The target is an RNA polymerase sigma-70 region 4 domain-containing protein.

Target sequence: MANQGASGVENADLPRTEWERLIDEWIFNERDRGILKRRLLDGITFERLAEEFDLSERHVKNIVYKGTDKIFKHI

Starting nanobody, numbered sequentially along the chain: QVQLQESGGGLVQAGGSLRLSCAASGRTDDIFVMAWFRQTPGKEREFVAAISWRSGDTLYADSVKGRLTISRGNAKNTVSLQMNVLKPDDTAVYYCAALAIGGGINYRYWGQGTQVTVSS

Every structure and effect here comes from computational prediction, and none is measured.

Up, down or flat: where does D30N send predicted binding? Down. In CDR1 of the binder, D30 forms a salt bridge with the target's R39. Asparagine has a similar shape but no charge, and the variant cannot be placed confidently on the target. The charge pair probably helps anchor the starting design, which stays in place.

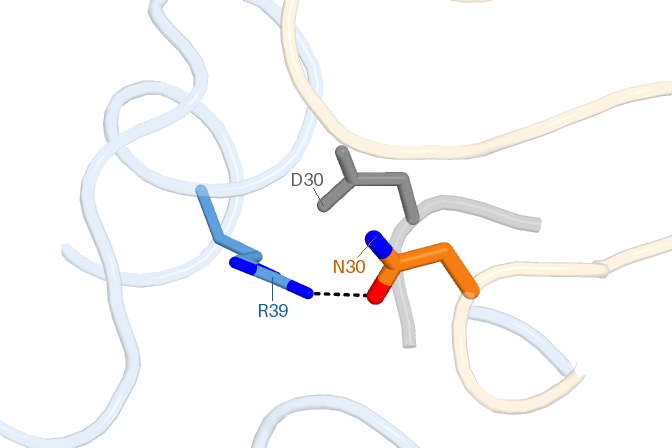
D30N beside the target's R39, with the old side chain gray, the new one orange and target residues blue. In every panel, a dashed line is a polar contact in that particular model; the text follows the consensus of the predictions, so the two can differ.

Is F32Y/D57I likely to gain or lose affinity? It is predicted to lose some. The binder's F32, in CDR1, rests on the target's T68, and its D57, in CDR2, rests on the target's F72. Adding a hydroxyl to one and making the other hydrophobic leaves no reliable pose, so neither edit can be singled out. Both are dropped.

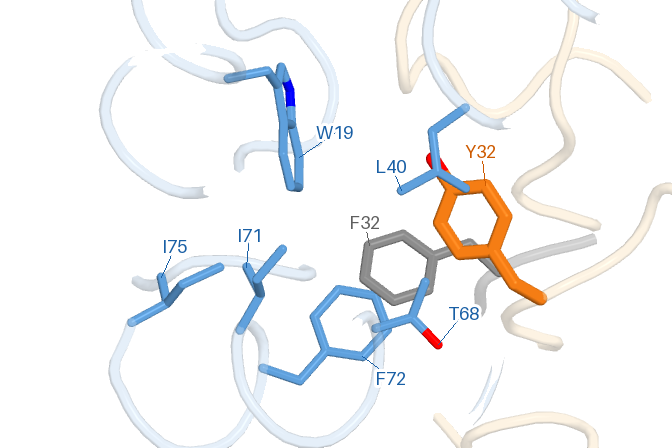
F32Y among the target's W19, L40, T68, I71, F72 and I75.

Does I105L weaken or strengthen modelled binding? It strengthens it greatly. In CDR3, I105 lies against the target's W19, L40 and L41. Leucine keeps the W19 contact and adds a backbone hydrogen bond to it, while the binder's L99 moves from the target's A12 to W19. Leucine branches farther from the backbone, which may let the loop settle better, even though the binder's D30 loses its salt bridge. This becomes the best design so far.

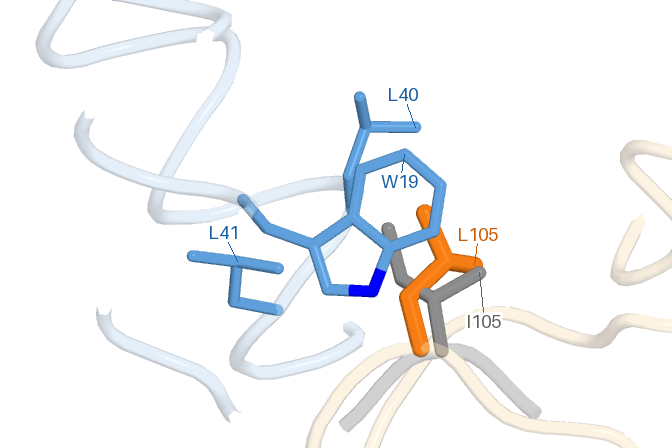
I105L with the target's W19, L40 and L41.

Is predicted binding increased, decreased or unchanged by G104I? Sharply decreased. The binder's G104, in CDR3, makes a backbone-to-backbone hydrogen bond with the target's L41. Isoleucine finds no lasting contact, and the neighbouring L105 loses its bond to the target's W19. The loop probably needs glycine's small size or flexibility here, and G104 stays.

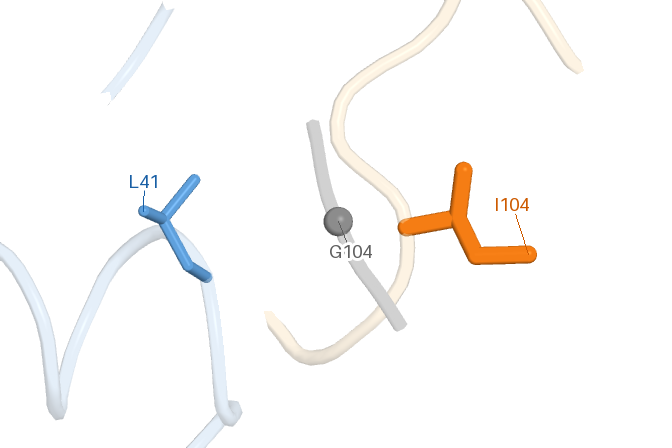
G104I near the target's L41.

Is S55G/D57V harmful or helpful to the modelled complex? Harmful. In CDR2, glycine gives up serine's faint contact with the target's D69, while valine extends position 57's packing from the target's F72 to D69 and K73. The binder gains polar contacts with the target's R39 and D69, but its R54 loses a salt bridge to D69 and its L99 leaves the target's W19. These mixed changes point to no single cause, and neither edit is kept.

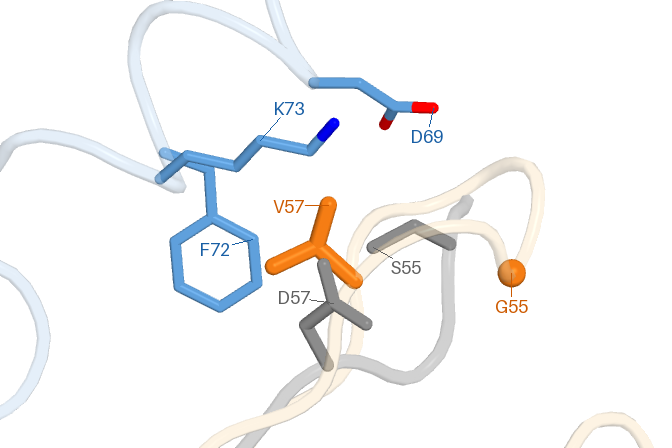
S55G/D57V with the target's D69, F72 and K73.

What is the expected binding outcome of L59P? Probably much diminished binding. The binder's L59, in CDR2, covers the target's V9 and E10. Proline touches G5 and V9 instead, and the pose shifts, taking the binder's V33, S52 and D57 off the target's F72. Proline's rigid ring may distort the strand that positions them. Leucine remains.

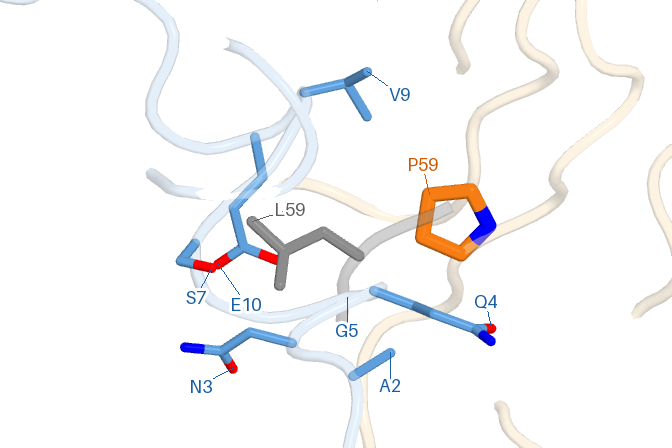
L59P with the target's A2, N3, Q4, G5, S7, V9 and E10.

Does predicted binding go up, go down or stay flat with F32S? Far down. In the best design so far, the F32 ring sits against the target's T68 and F72. With serine, no dependable pose emerges. A small polar side chain presumably cannot fill this largely hydrophobic site, and the edit is set aside.

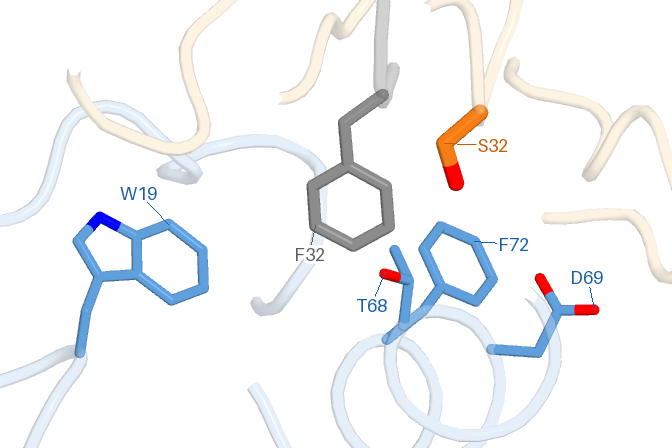
F32S with the target's W19, T68, D69 and F72.

Would Y107W be expected to gain or lose affinity? It is likely to lose affinity. The binder's Y107, in CDR3, hydrogen-bonds to the backbone of the target's V9 and packs against V9, N11 and A12. Tryptophan adds a bond to the E10 backbone but leaves N11 and A12, and the binder's G102 and G103 lose their backbone bonds to the target's L40 and L41. The larger ring may displace the loop, so tyrosine stays.

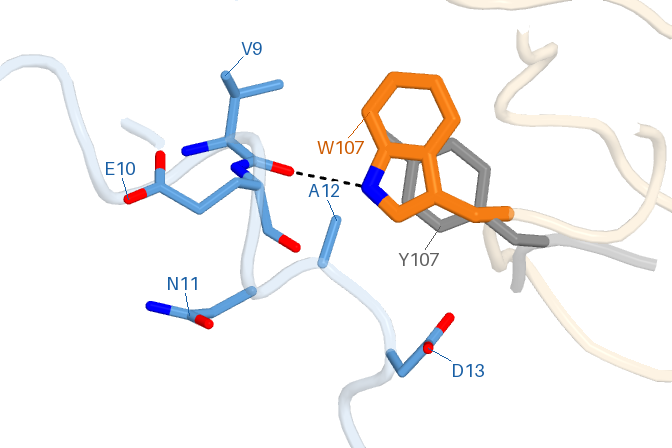
Y107W with the target's V9, E10, N11, A12 and D13.

Does S55K weaken or strengthen predicted binding? It weakens it considerably. The binder's S55 only grazes the target's D69. Lysine packs against that aspartate without forming a salt bridge, despite the opposite charges, and the binder's L99 slips from the target's W19 to A12. The local contacts do not explain so large a loss. Serine is retained.

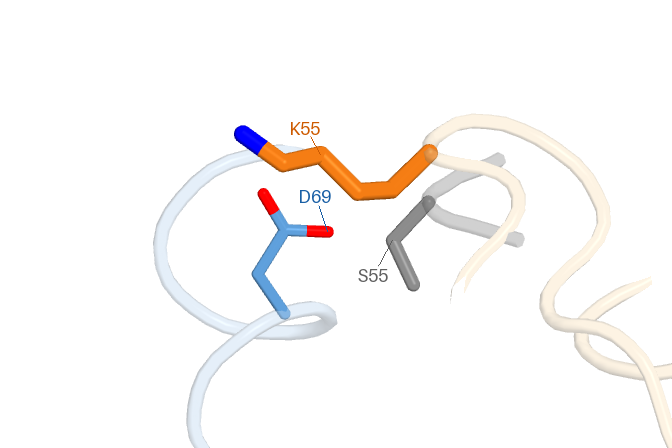
S55K beside the target's D69.

Does I101F leave computed binding increased, decreased or unchanged? Increased. In CDR3, I101 touches the target's R39, L40 and G43. Phenylalanine keeps R39 and L40 and reaches T68 in place of G43, suggesting that a broad ring spans these helices better. The binder's D30 regains its salt bridge to the target's R39 and its L105 packs on the target's L41, although its R54 loses the salt bridge to the target's D69. I101F joins I105L in the best design so far.

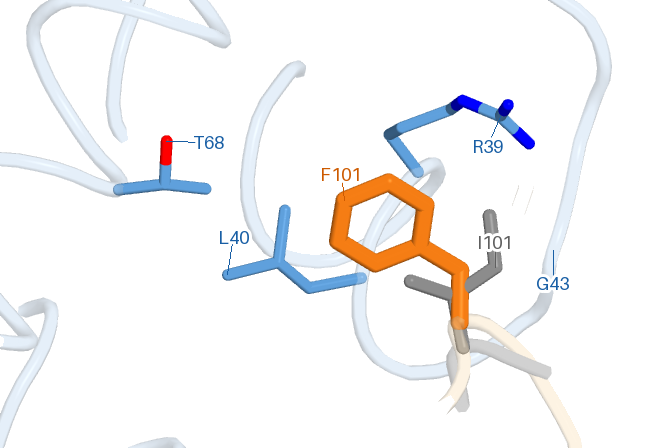
I101F with the target's R39, L40, G43 and T68.

Is F32Y on its own predicted to be harmful or helpful? Very harmful. The binder's ring leaves the target's T68 and F72 for L40. Its F101 moves from the target's T68 to V64 and Y65, and its L59 and L99 lose the target's V9 and W19, respectively. The site seems to have no place for a hydroxyl, which also fits the poor showing of serine. F32 stays.

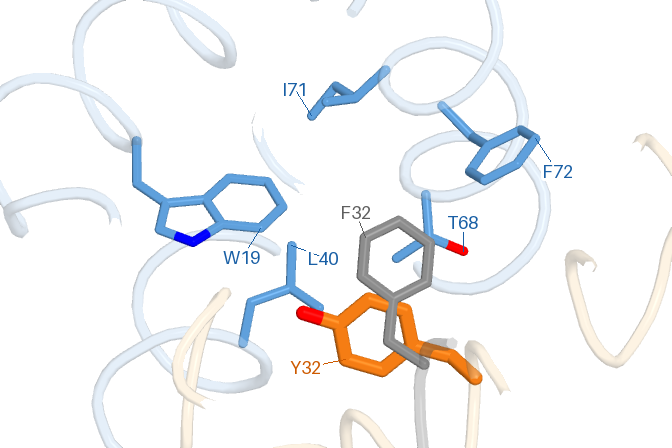
F32Y with the target's W19, L40, T68, I71 and F72.

What binding outcome is expected from S52N/N106K? Probably improved binding. In CDR2, asparagine keeps serine's packing on the target's F72 and adds a hydrogen bond to D69. In CDR3, N106 only brushes the target's A12, whereas lysine hydrogen-bonds to the backbone of L14. Longer polar side chains may reach these partners more easily, though the credit cannot be divided. Both edits enter the best design so far.

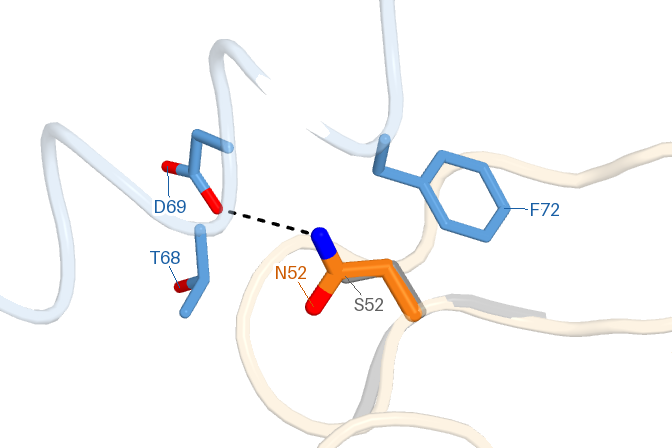
S52N with the target's T68, D69 and F72.

Up, down or flat: how does I51W/L105M affect modelled binding? Steeply down. Position 51, in CDR2, hardly touches the target's F72 before or after. Methionine at 105 keeps the packing on the target's W19, L40 and L41 but lacks the backbone bond to W19. The binder's G103 and G104 also lose their bonds to the target's L41, and its K106 loses the bond to the target's L14. Either edit could be unsettling CDR3, and both are discarded.

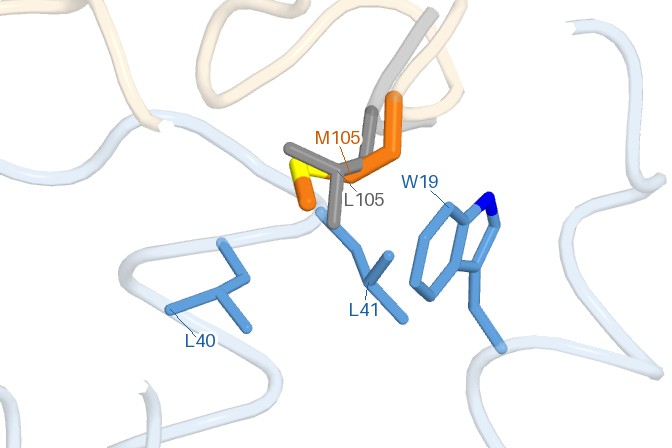
L105M with the target's W19, L40 and L41.

Is L105I likely to gain or lose affinity? It is predicted to lose a great deal. Isoleucine still touches the target's W19, L40 and L41, but the backbone bond to W19 disappears. The binder's L99 returns to the target's A12, and its K106 lets go of the target's L14. This mirrors I105L and suggests that shape matters here beyond hydrophobicity. Leucine stays.

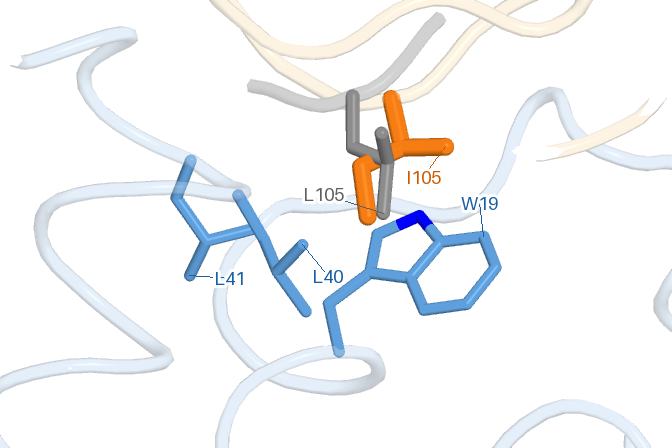
L105I with the target's W19, L40 and L41.

Does L105D weaken or strengthen computed binding? It weakens it severely. Aspartate gives up leucine's packing and backbone bond, only skimming the target's L14, R16 and W19. The binder's G103 and G104 come away from the backbone of the target's L41. Burying a charge in this hydrophobic patch is probably too costly, and the edit is rejected.

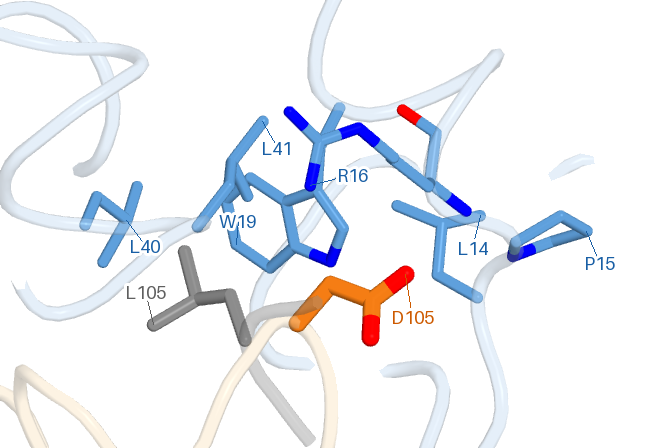
L105D with the target's L14, P15, R16, W19, L40 and L41.

Is predicted binding increased, decreased or unchanged by N52G? Greatly decreased. Glycine loses asparagine's hydrogen bond to the target's D69 and keeps only a trace of contact with F72. The binder's CDR3 also loses contacts with the target's W19, L40 and L41. A side chain at 52 probably helps seat the whole nanobody, so N52 is kept.

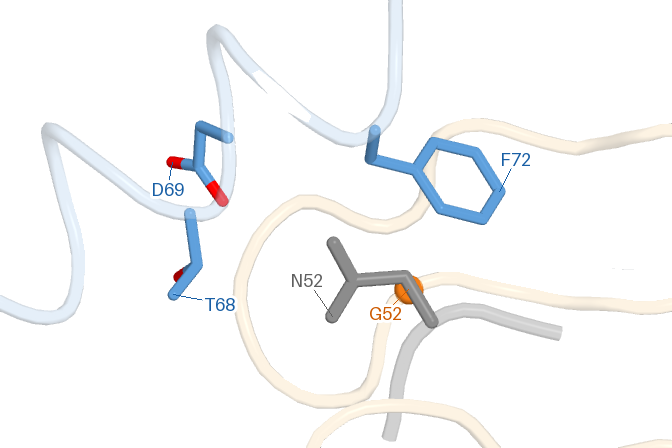
N52G with the target's T68, D69 and F72.

The best design overall carries S52N/I101F/I105L/N106K. It has a confidently modelled interface and is predicted to bind far better than the starting nanobody.

Final sequence: QVQLQESGGGLVQAGGSLRLSCAASGRTDDIFVMAWFRQTPGKEREFVAAINWRSGDTLYADSVKGRLTISRGNAKNTVSLQMNVLKPDDTAVYYCAALAFGGGLKYRYWGQGTQVTVSS

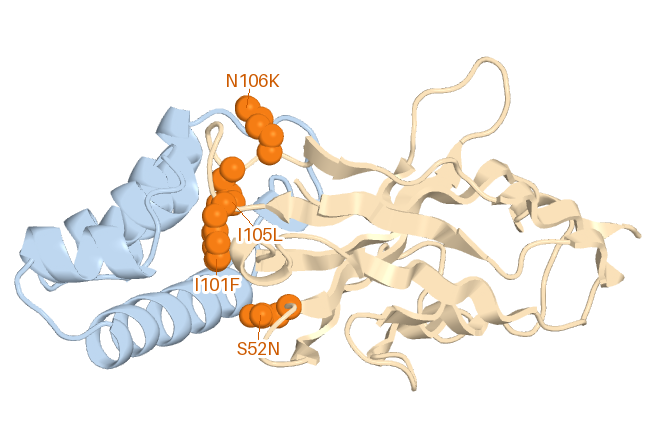
The final complex, with the target pale blue, the binder pale orange and side chains that differ from the start as orange spheres.

For this target, the predictions favor a CDR3 that fits closely over its W19, L40 and L41. On the binder, that means leucine at 105, phenylalanine at 101, L99 against the target's W19, and glycines at 102 to 104 bonding to the target's backbone. They also favor phenylalanine at 32 against the target's T68 and F72, and L59 and Y107 against its V9.

Polar support comes from the binder's D30 paired with the target's R39, and from its N52 and K106, which were introduced together and reach the target's D69 and L14.

The predictions argue against giving the binder a hydroxyl at 32, bulk at 104 or 107, isoleucine or aspartate at 105, proline at 59, glycine at 52, lysine at 55 or asparagine at 30. A new local contact tends to be worth little when CDR3 loses its packing or backbone bonds.